Scientist: The target is the plasmid maintenance system killer protein from Lactobacillales, and the binder is a nanobody.

Target sequence: MEYFGETVKLTKVLNDARLRVKKFGSDHSKRIGQRLSEFESASTLDDISRLPPARLHPLHGNYDNHFAVDVGPNWRMIIEGYDRFDELTTKPADAVTIVIVKIEDYH

Starting design: QLQLVESGGGLVQAGGSMRLSCAASGFIADYSMGWHRQAPGKQRELVAKIFKRIPRYDDSVKGRFTISRDNTKNTVYLQMNSLKVEDTAVYYCAADNLDVDDDSLYWGQGTQVTVSS

Predicted complex (target, then binder):
């Protein structure tokens, strides 16, 4: 799948391991890199594991229509999936483009 | 340095349609391209932006305005439908560069859009 950040700045950080280390630290940067590699290799979001370490799951409330994956203890990557028509989708099997919205410590 | 030139502004009646164009002096594929507007006595506000293939819209224009880009022509468009008097403003094209640290926001000179009732 293709992936990019919601903003130019986030996309720069995602595309450069040195910037990831500077922003998130070495351990989180490695885990972020693993998640991004898994996205790149997958055909759809449905191919991403619901089990650790990725633990893909839907979000609700303020992040309705979003998913998350783990990027370390208490750290998550919040994403949106887009279908082949560039329309937002909540069906993992239809999602072929991933937009990373935020990487955060959620505790 | 990227240069941006807007065109397509003018006078239009409420309920009408207008298409703005923004011609860029270079390749725009790695830019987040956008349209901002400034009404008299107000601050400049984001109207729409497009990064890669994904557009975002201010709530006041969602469903009425459509942003698009043609990277082969280095051009960005704003299709404005169902225009209202409150859409009257100077519209500015903007570009934000992926490869440059913050503050590389390039602006056009602006094009006036006037919506009469």

Numbering runs sequentially along each chain, without an antibody scheme. How does the nanobody sit?

Colleague: Every structure and binding effect here is computed, not measured. In the binder's CDR2, Phe51, Lys52 and Ile54 gather around target Phe4, while Arg53 and Arg56 form salt bridges with nearby acidic residues. In CDR3, Asp96, Asn97 and Leu98 lie along the target helix carrying Val8, Thr11 and Lys12.

Scientist: The first round is Asp99→Ser in CDR3, where the aspartate only grazes target Lys12. What happens?

Colleague: It is predicted to be tolerated, with no real gain, so the start remains the working design. Ser99 makes a backbone hydrogen bond with target Lys12, but binder Leu98 stops packing against that lysine. The two changes may offset each other.

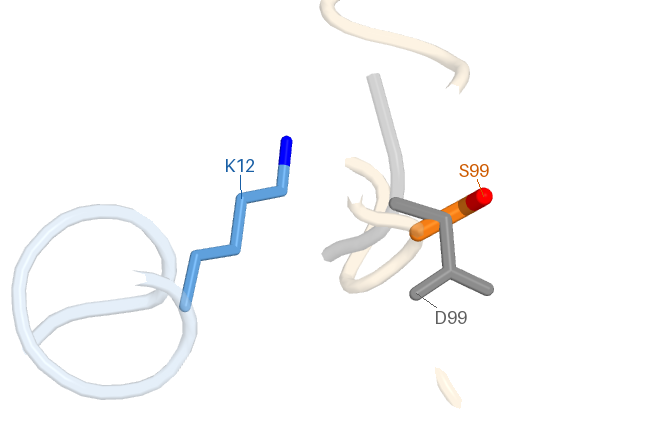
Asp99→Ser beside target Lys12, with the old side chain gray, the new one orange and target residues blue. Only one of the repeated predictions is pictured each time, with dashes for its possible hydrogen bonds; the text goes by what most predictions agree on, which may be fewer bonds.

Scientist: Binder Lys52 rests against target Phe4. What about Lys52→Pro?

Colleague: Predicted affinity is about the same, and lysine stays. Proline also meets target Phe4, although binder Ile54 loses its packing on that ring and Leu98 its packing on target Lys12. A positive charge at position 52 seems dispensable.

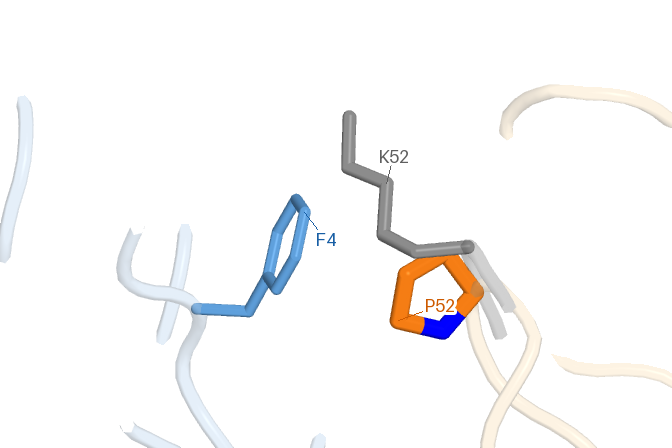
Lys52→Pro beside target Phe4.

Scientist: Binder Leu98 lies against target Val8, Thr11 and Lys12, with a backbone hydrogen bond to the lysine. How does Leu98→Asp fare?

Colleague: This variant is predicted to bind more tightly and becomes the working design. Asp98 trades those contacts for packing against target Lys9, and binder Asp96 eases off target Val8. An acid may suit this lysine-bearing helix, but the contacts alone don't explain the gain.

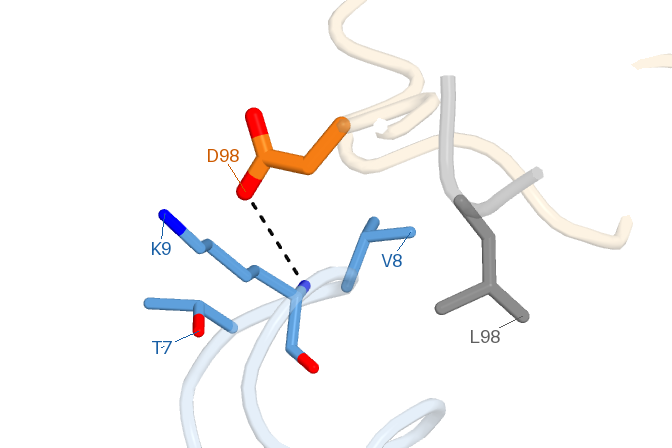
Leu98→Asp with target Thr7, Val8 and Lys9, the old binder overlaid on the new pose.

Scientist: Binder Asp96 now just brushes target Val8. What does Asp96→Glu do?

Colleague: Predicted affinity is lower, so aspartate stays. Glutamate has the same charge and the same faint contact. Its extra length may be awkward in this pose, though no contact shows why.

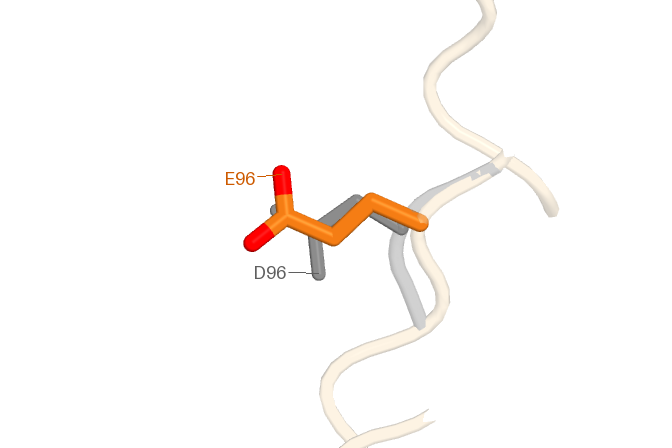
Asp96→Glu, with no target residue near enough to draw.

Scientist: In CDR1, Ser32 also skims target Val8. And Ser32→Val?

Colleague: That is predicted to be damaging and is dropped. Val32 only grazes target Glu6 and Val8, while binder Phe51 picks up packing on target Glu6. Perhaps the branched, nonpolar side chain buries too little to make up for the lost hydroxyl.

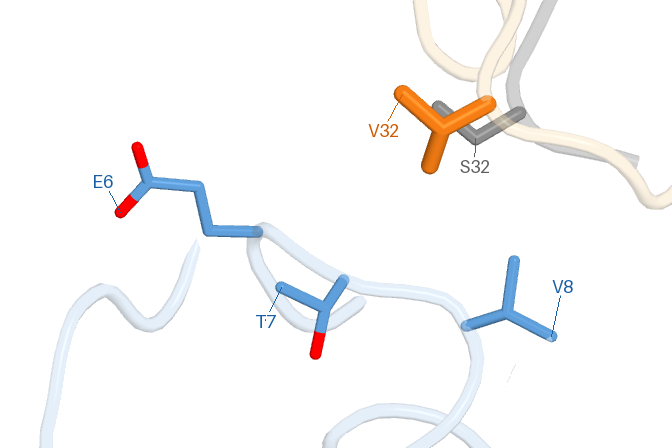
Ser32→Val with target Glu6, Thr7 and Val8.

Scientist: Next is Lys52→Val/Arg56→Lys. Lys52 contacts target Phe4, while Arg56 lies against target Glu6 and forms salt bridges with it and target Glu80. What is the result?

Colleague: The variant is predicted to bind more weakly, and neither substitution is kept. Val52 still meets the ring, and Lys56 retains both salt bridges but loses the packing. Binder Ile54 gains contact with target Asp86, and binder Asp99 with target Lys12. Arginine's broad guanidinium group may fit better than lysine's amine, but either substitution could be responsible.

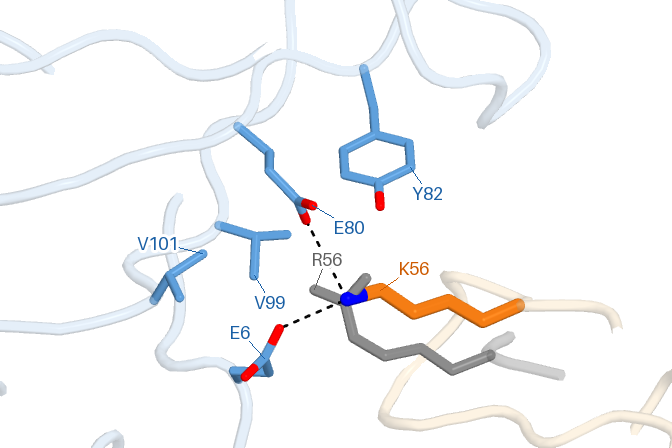
Arg56→Lys with target Glu6, Glu80, Tyr82, Val99 and Val101.

Scientist: Back at binder Asp96, with its faint touch on target Val8, what comes of Asp96→Lys?

Colleague: Predicted affinity is far lower, and the working design stands. Lys96 hardly reaches target Val8 either, so direct contacts don't account for it. A likely cause is the reversed charge facing a helix that carries target Lys9 and Lys12.

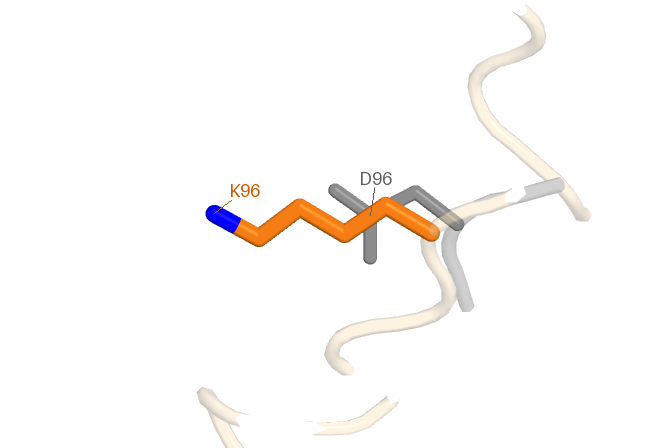
Asp96→Lys, with no target residue within drawing range.

Scientist: Binder Asn97 hydrogen-bonds to target Lys12. How about Asn97→Leu?

Colleague: The substitution is predicted to be damaging, so asparagine remains. Leu97 loses the bond and merely brushes target Val8, while binder Phe51 adds contact with target Glu6. This position probably needs a residue that supports the polar link to the helix.

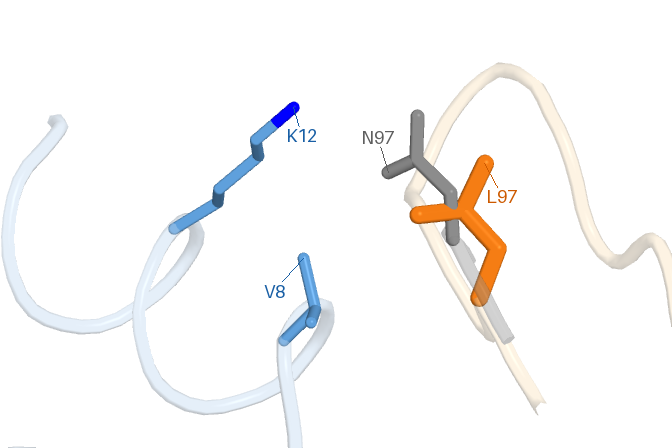
Asn97→Leu with target Val8 and Lys12.

Scientist: Arg56→Asn replaces the arginine that leans on target Glu6 and pairs with both that acid and target Glu80. What follows?

Colleague: The design is predicted to bind more weakly, and arginine is retained. Asn56 makes no lasting contact with the target, although binder Phe51 again gains packing on target Glu6. Short and neutral, asparagine presumably cannot bridge the two acids.

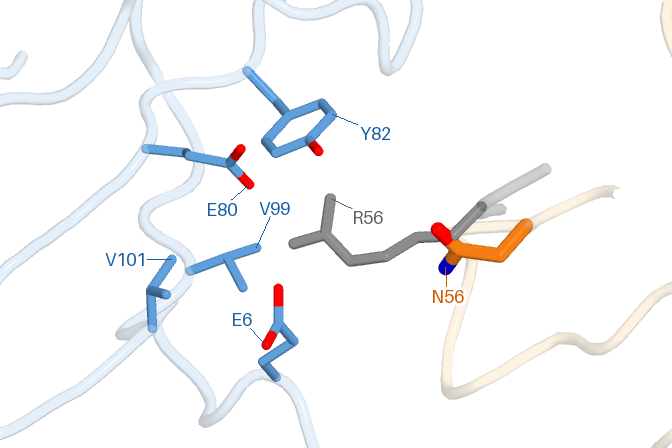
Arg56→Asn with target Glu6, Glu80, Tyr82, Val99 and Val101.

Scientist: And Lys52→His/Arg53→Gln? Lys52 sits on target Phe4. Arg53 forms salt bridges with target Glu2 and Asp86, packs against the latter and hydrogen-bonds to target Thr97.

Colleague: Predicted affinity is lower, so the pair is set aside. His52 keeps the ring contact, but Gln53 is left with only a light touch on target Asp86. The lost salt bridges are the likelier cause, though neither substitution appears alone.

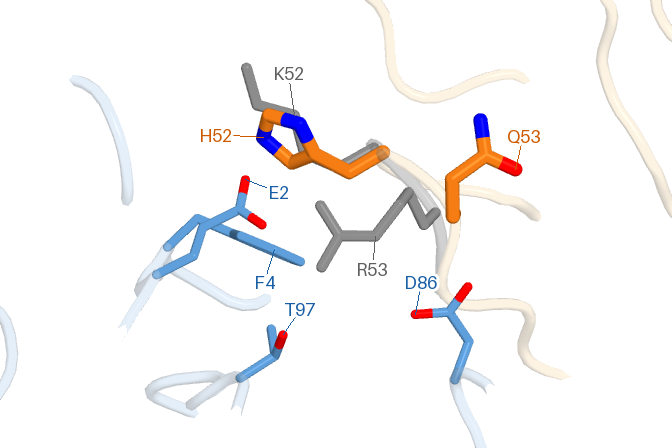
Lys52→His/Arg53→Gln with target Glu2, Phe4, Asp86 and Thr97.

Scientist: Binder Ile54 nestles against target Phe4 and Tyr82. What does Ile54→Thr give?

Colleague: It is predicted to be severely damaging and is not kept. The model finds no reliable placement for the binder, so there are no new contacts to describe. Plausibly, a hydroxyl is costly where hydrocarbon covered two aromatic rings.

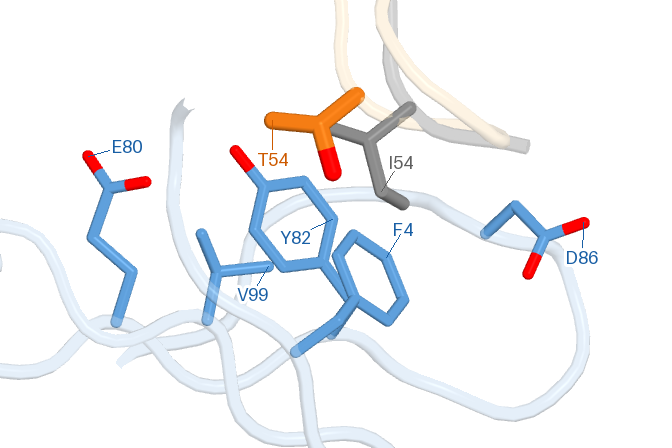
Ile54→Thr with target Phe4, Glu80, Tyr82, Asp86 and Val99.

Scientist: What about Ile54→Val, at that same contact with target Phe4 and Tyr82?

Colleague: This variant is predicted to bind more weakly, so isoleucine stays. Valine still reaches both rings. Being one carbon smaller, it may fill the patch less completely, which seems to matter in this design.

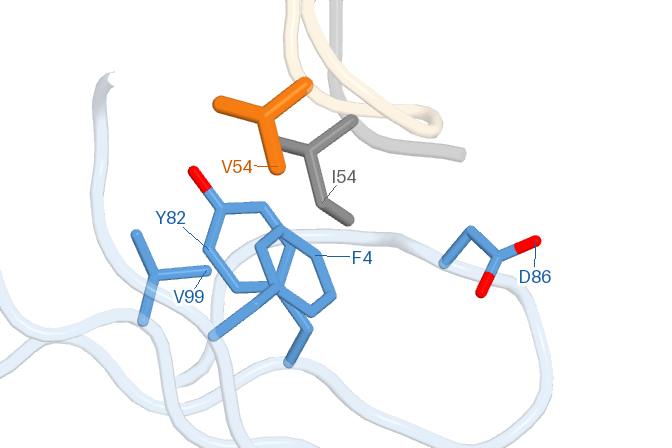
Ile54→Val with target Phe4, Tyr82, Asp86 and Val99.

Scientist: The next round is Ser32→Glu/Phe51→Ile. Ser32 grazes target Val8, and Phe51 spreads over target Phe4, Thr7, Val8 and Thr11. How does it go?

Colleague: Predicted affinity is higher, and both substitutions enter the working design. Glu32 packs against target Val8, and Ile51 against target Phe4 and Glu6. In CDR3, Asp96 gains a salt bridge and Asn97 a backbone hydrogen bond with target Lys9, while Asp98 meets target Lys12. A smaller residue at 51 may let the loops settle differently, and glutamate may suit the basic helix, but the credit can't be divided.

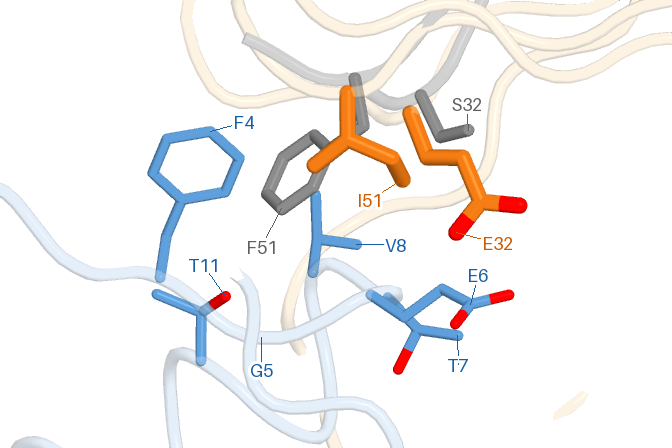
Ser32→Glu/Phe51→Ile with target Phe4, Gly5, Glu6, Thr7, Val8 and Thr11.

Scientist: Binder Asp98 now rests on target Val8 and Lys12. What happens with Asp98→Leu, which restores the starting residue?

Colleague: It is predicted to be advantageous and is carried forward. Leu98 covers target Val8 and Thr11. Binder Asp96, Asn97 and Val100 all leave target Lys9: Asp96 packs against target Val8, Asn97 makes a backbone hydrogen bond with target Lys12, and Val100 reaches target Asp16. Since aspartate was favored earlier, the preference here apparently depends on what occupies binder positions 32 and 51.

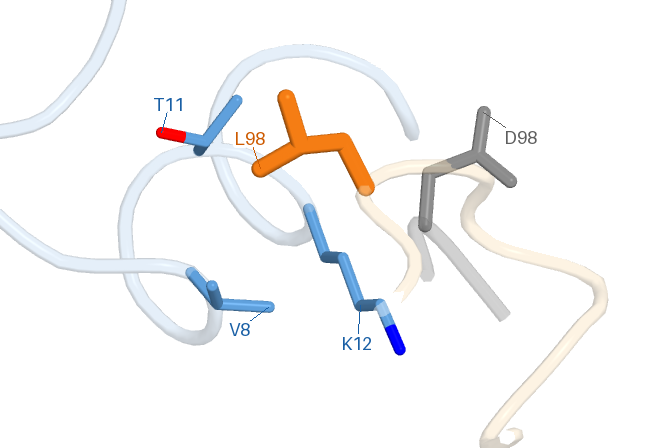
Asp98→Leu with target Val8, Thr11 and Lys12, the old binder overlaid on the new pose.

Scientist: Given that backbone hydrogen bond to target Lys12, how does Asn97→Ser fare?

Colleague: The variant is predicted to bind more tightly and becomes the working design. Ser97 keeps the same bond, so the contacts don't explain the gain. A small polar residue may fit this loop more easily than asparagine or the nonpolar leucine.

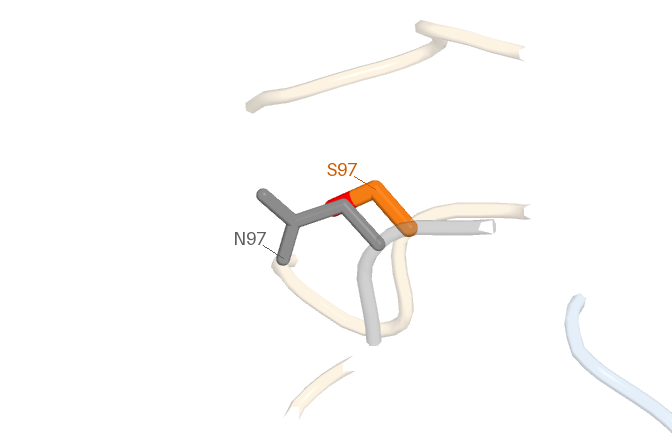
Asn97→Ser, with no target residue close enough to show.

Scientist: Binder Asp96 now packs against target Val8. What does Asp96→Glu do in this setting?

Colleague: Predicted affinity is essentially unchanged, and aspartate stays. Glu96 keeps that packing and the negative charge. The same substitution was unfavorable before, so the rearranged loop may have more room for it.

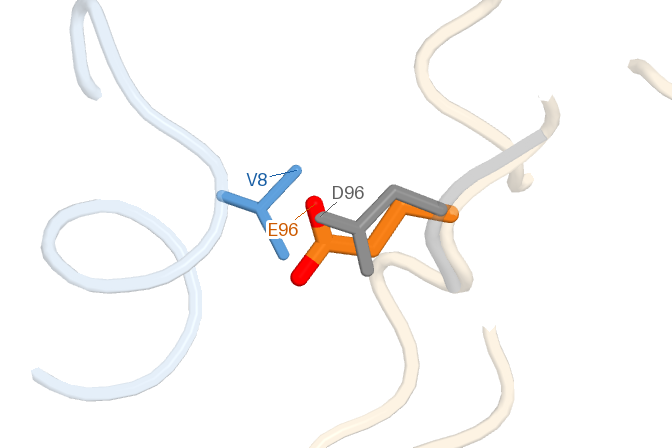
Asp96→Glu beside target Val8.

Scientist: And Ile54→Val, now that the isoleucine contacts target Phe4, Tyr82, Asp86 and Val99?

Colleague: Here it is predicted to be tolerated, though it doesn't displace the working design. Val54 loses target Asp86 but holds the rest. With the hydrophobic patch still covered, this interface may absorb a loss of bulk that the earlier one could not.

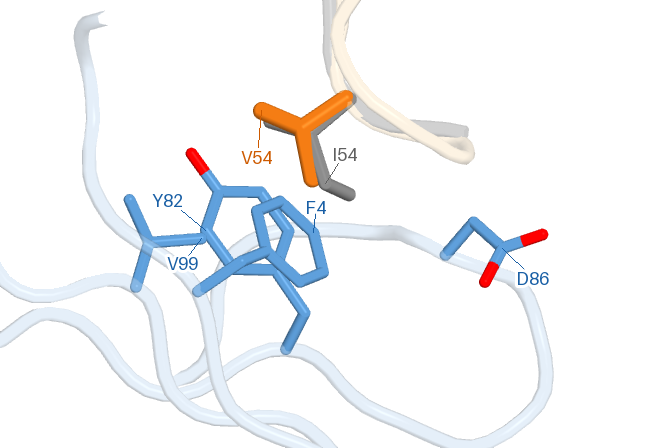
Ile54→Val among target Phe4, Tyr82, Asp86 and Val99.

Scientist: Binder Glu32 and Asp96 both lie against target Val8. What about Glu32→Asp/Asp96→Ile?

Colleague: That variant is predicted to bind far more weakly and is dropped. Both new residues still pack against target Val8, so the contacts offer no explanation. Losing the acid at 96 would fit the earlier result with lysine, but shortening the side chain at 32 could also contribute.

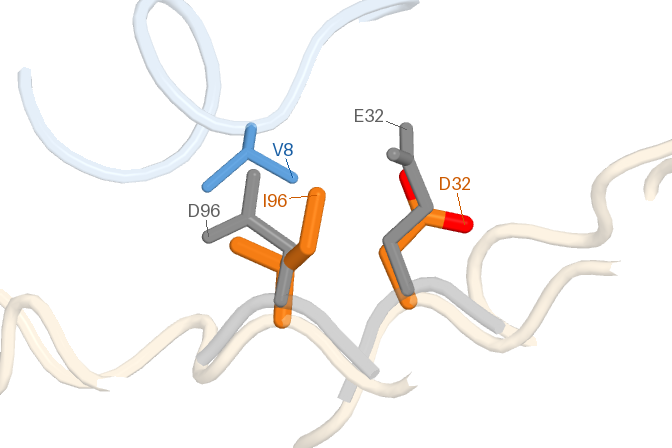
Glu32→Asp/Asp96→Ile beside target Val8.

Scientist: Which design comes out best overall?

Colleague: The one carrying Ser32→Glu/Phe51→Ile/Asn97→Ser, with leucine back at 98. It is predicted to bind far more tightly than the start, and its interface is modelled with confidence.

Final design: QLQLVESGGGLVQAGGSMRLSCAASGFIADYEMGWHRQAPGKQRELVAKIIKRIPRYDDSVKGRFTISRDNTKNTVYLQMNSLKVEDTAVYYCAADSLDVDDDSLYWGQGTQVTVSS

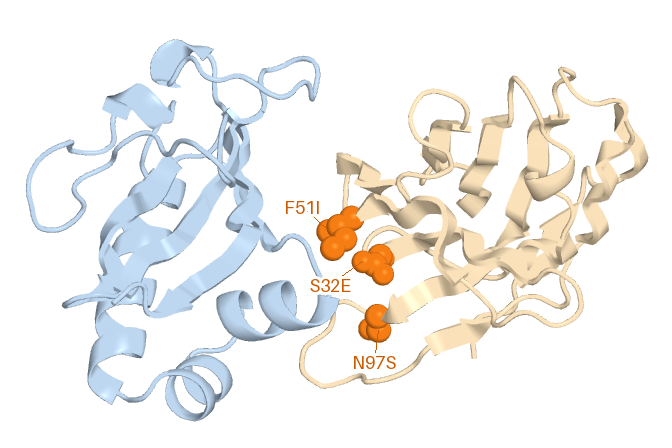
The whole final complex, with the target pale blue, the binder pale orange and side chains that differ from the start as orange spheres.

Scientist: So what does this target want from a binder?

Colleague: The predictions favor a CDR2 with a hydrophobic center flanked by positive charge. Binder Ile51 and Ile54 cover target Phe4, and Ile54 extends to target Tyr82 and Val99. Binder Arg53 pairs with target Glu2 and Asp86, and binder Arg56 with target Glu6 and Glu80. Position 52 keeps its ring contact with every residue tried, and binder Lys49 hydrogen-bonds to the backbone of target Glu6.

Along the helix, they favor acids at binder positions 32 and 96, a small polar serine at 97 and, once Glu32 and Ile51 are present, leucine at 98 over target Val8 and Thr11. Target Lys12 appears to anchor CDR3, through backbone hydrogen bonds with binder Ser97 and Asp102, a salt bridge with binder Asp103 and packing from binder Val100.

They disfavor threonine at 54, lysine at 96, valine at 32, leucine at 97 and the variants that give up either arginine. Valine at 54, glutamate at 96 and the choice at 98 all depend on the surrounding design, so a substitution is worth reassessing whenever other parts of the interface change.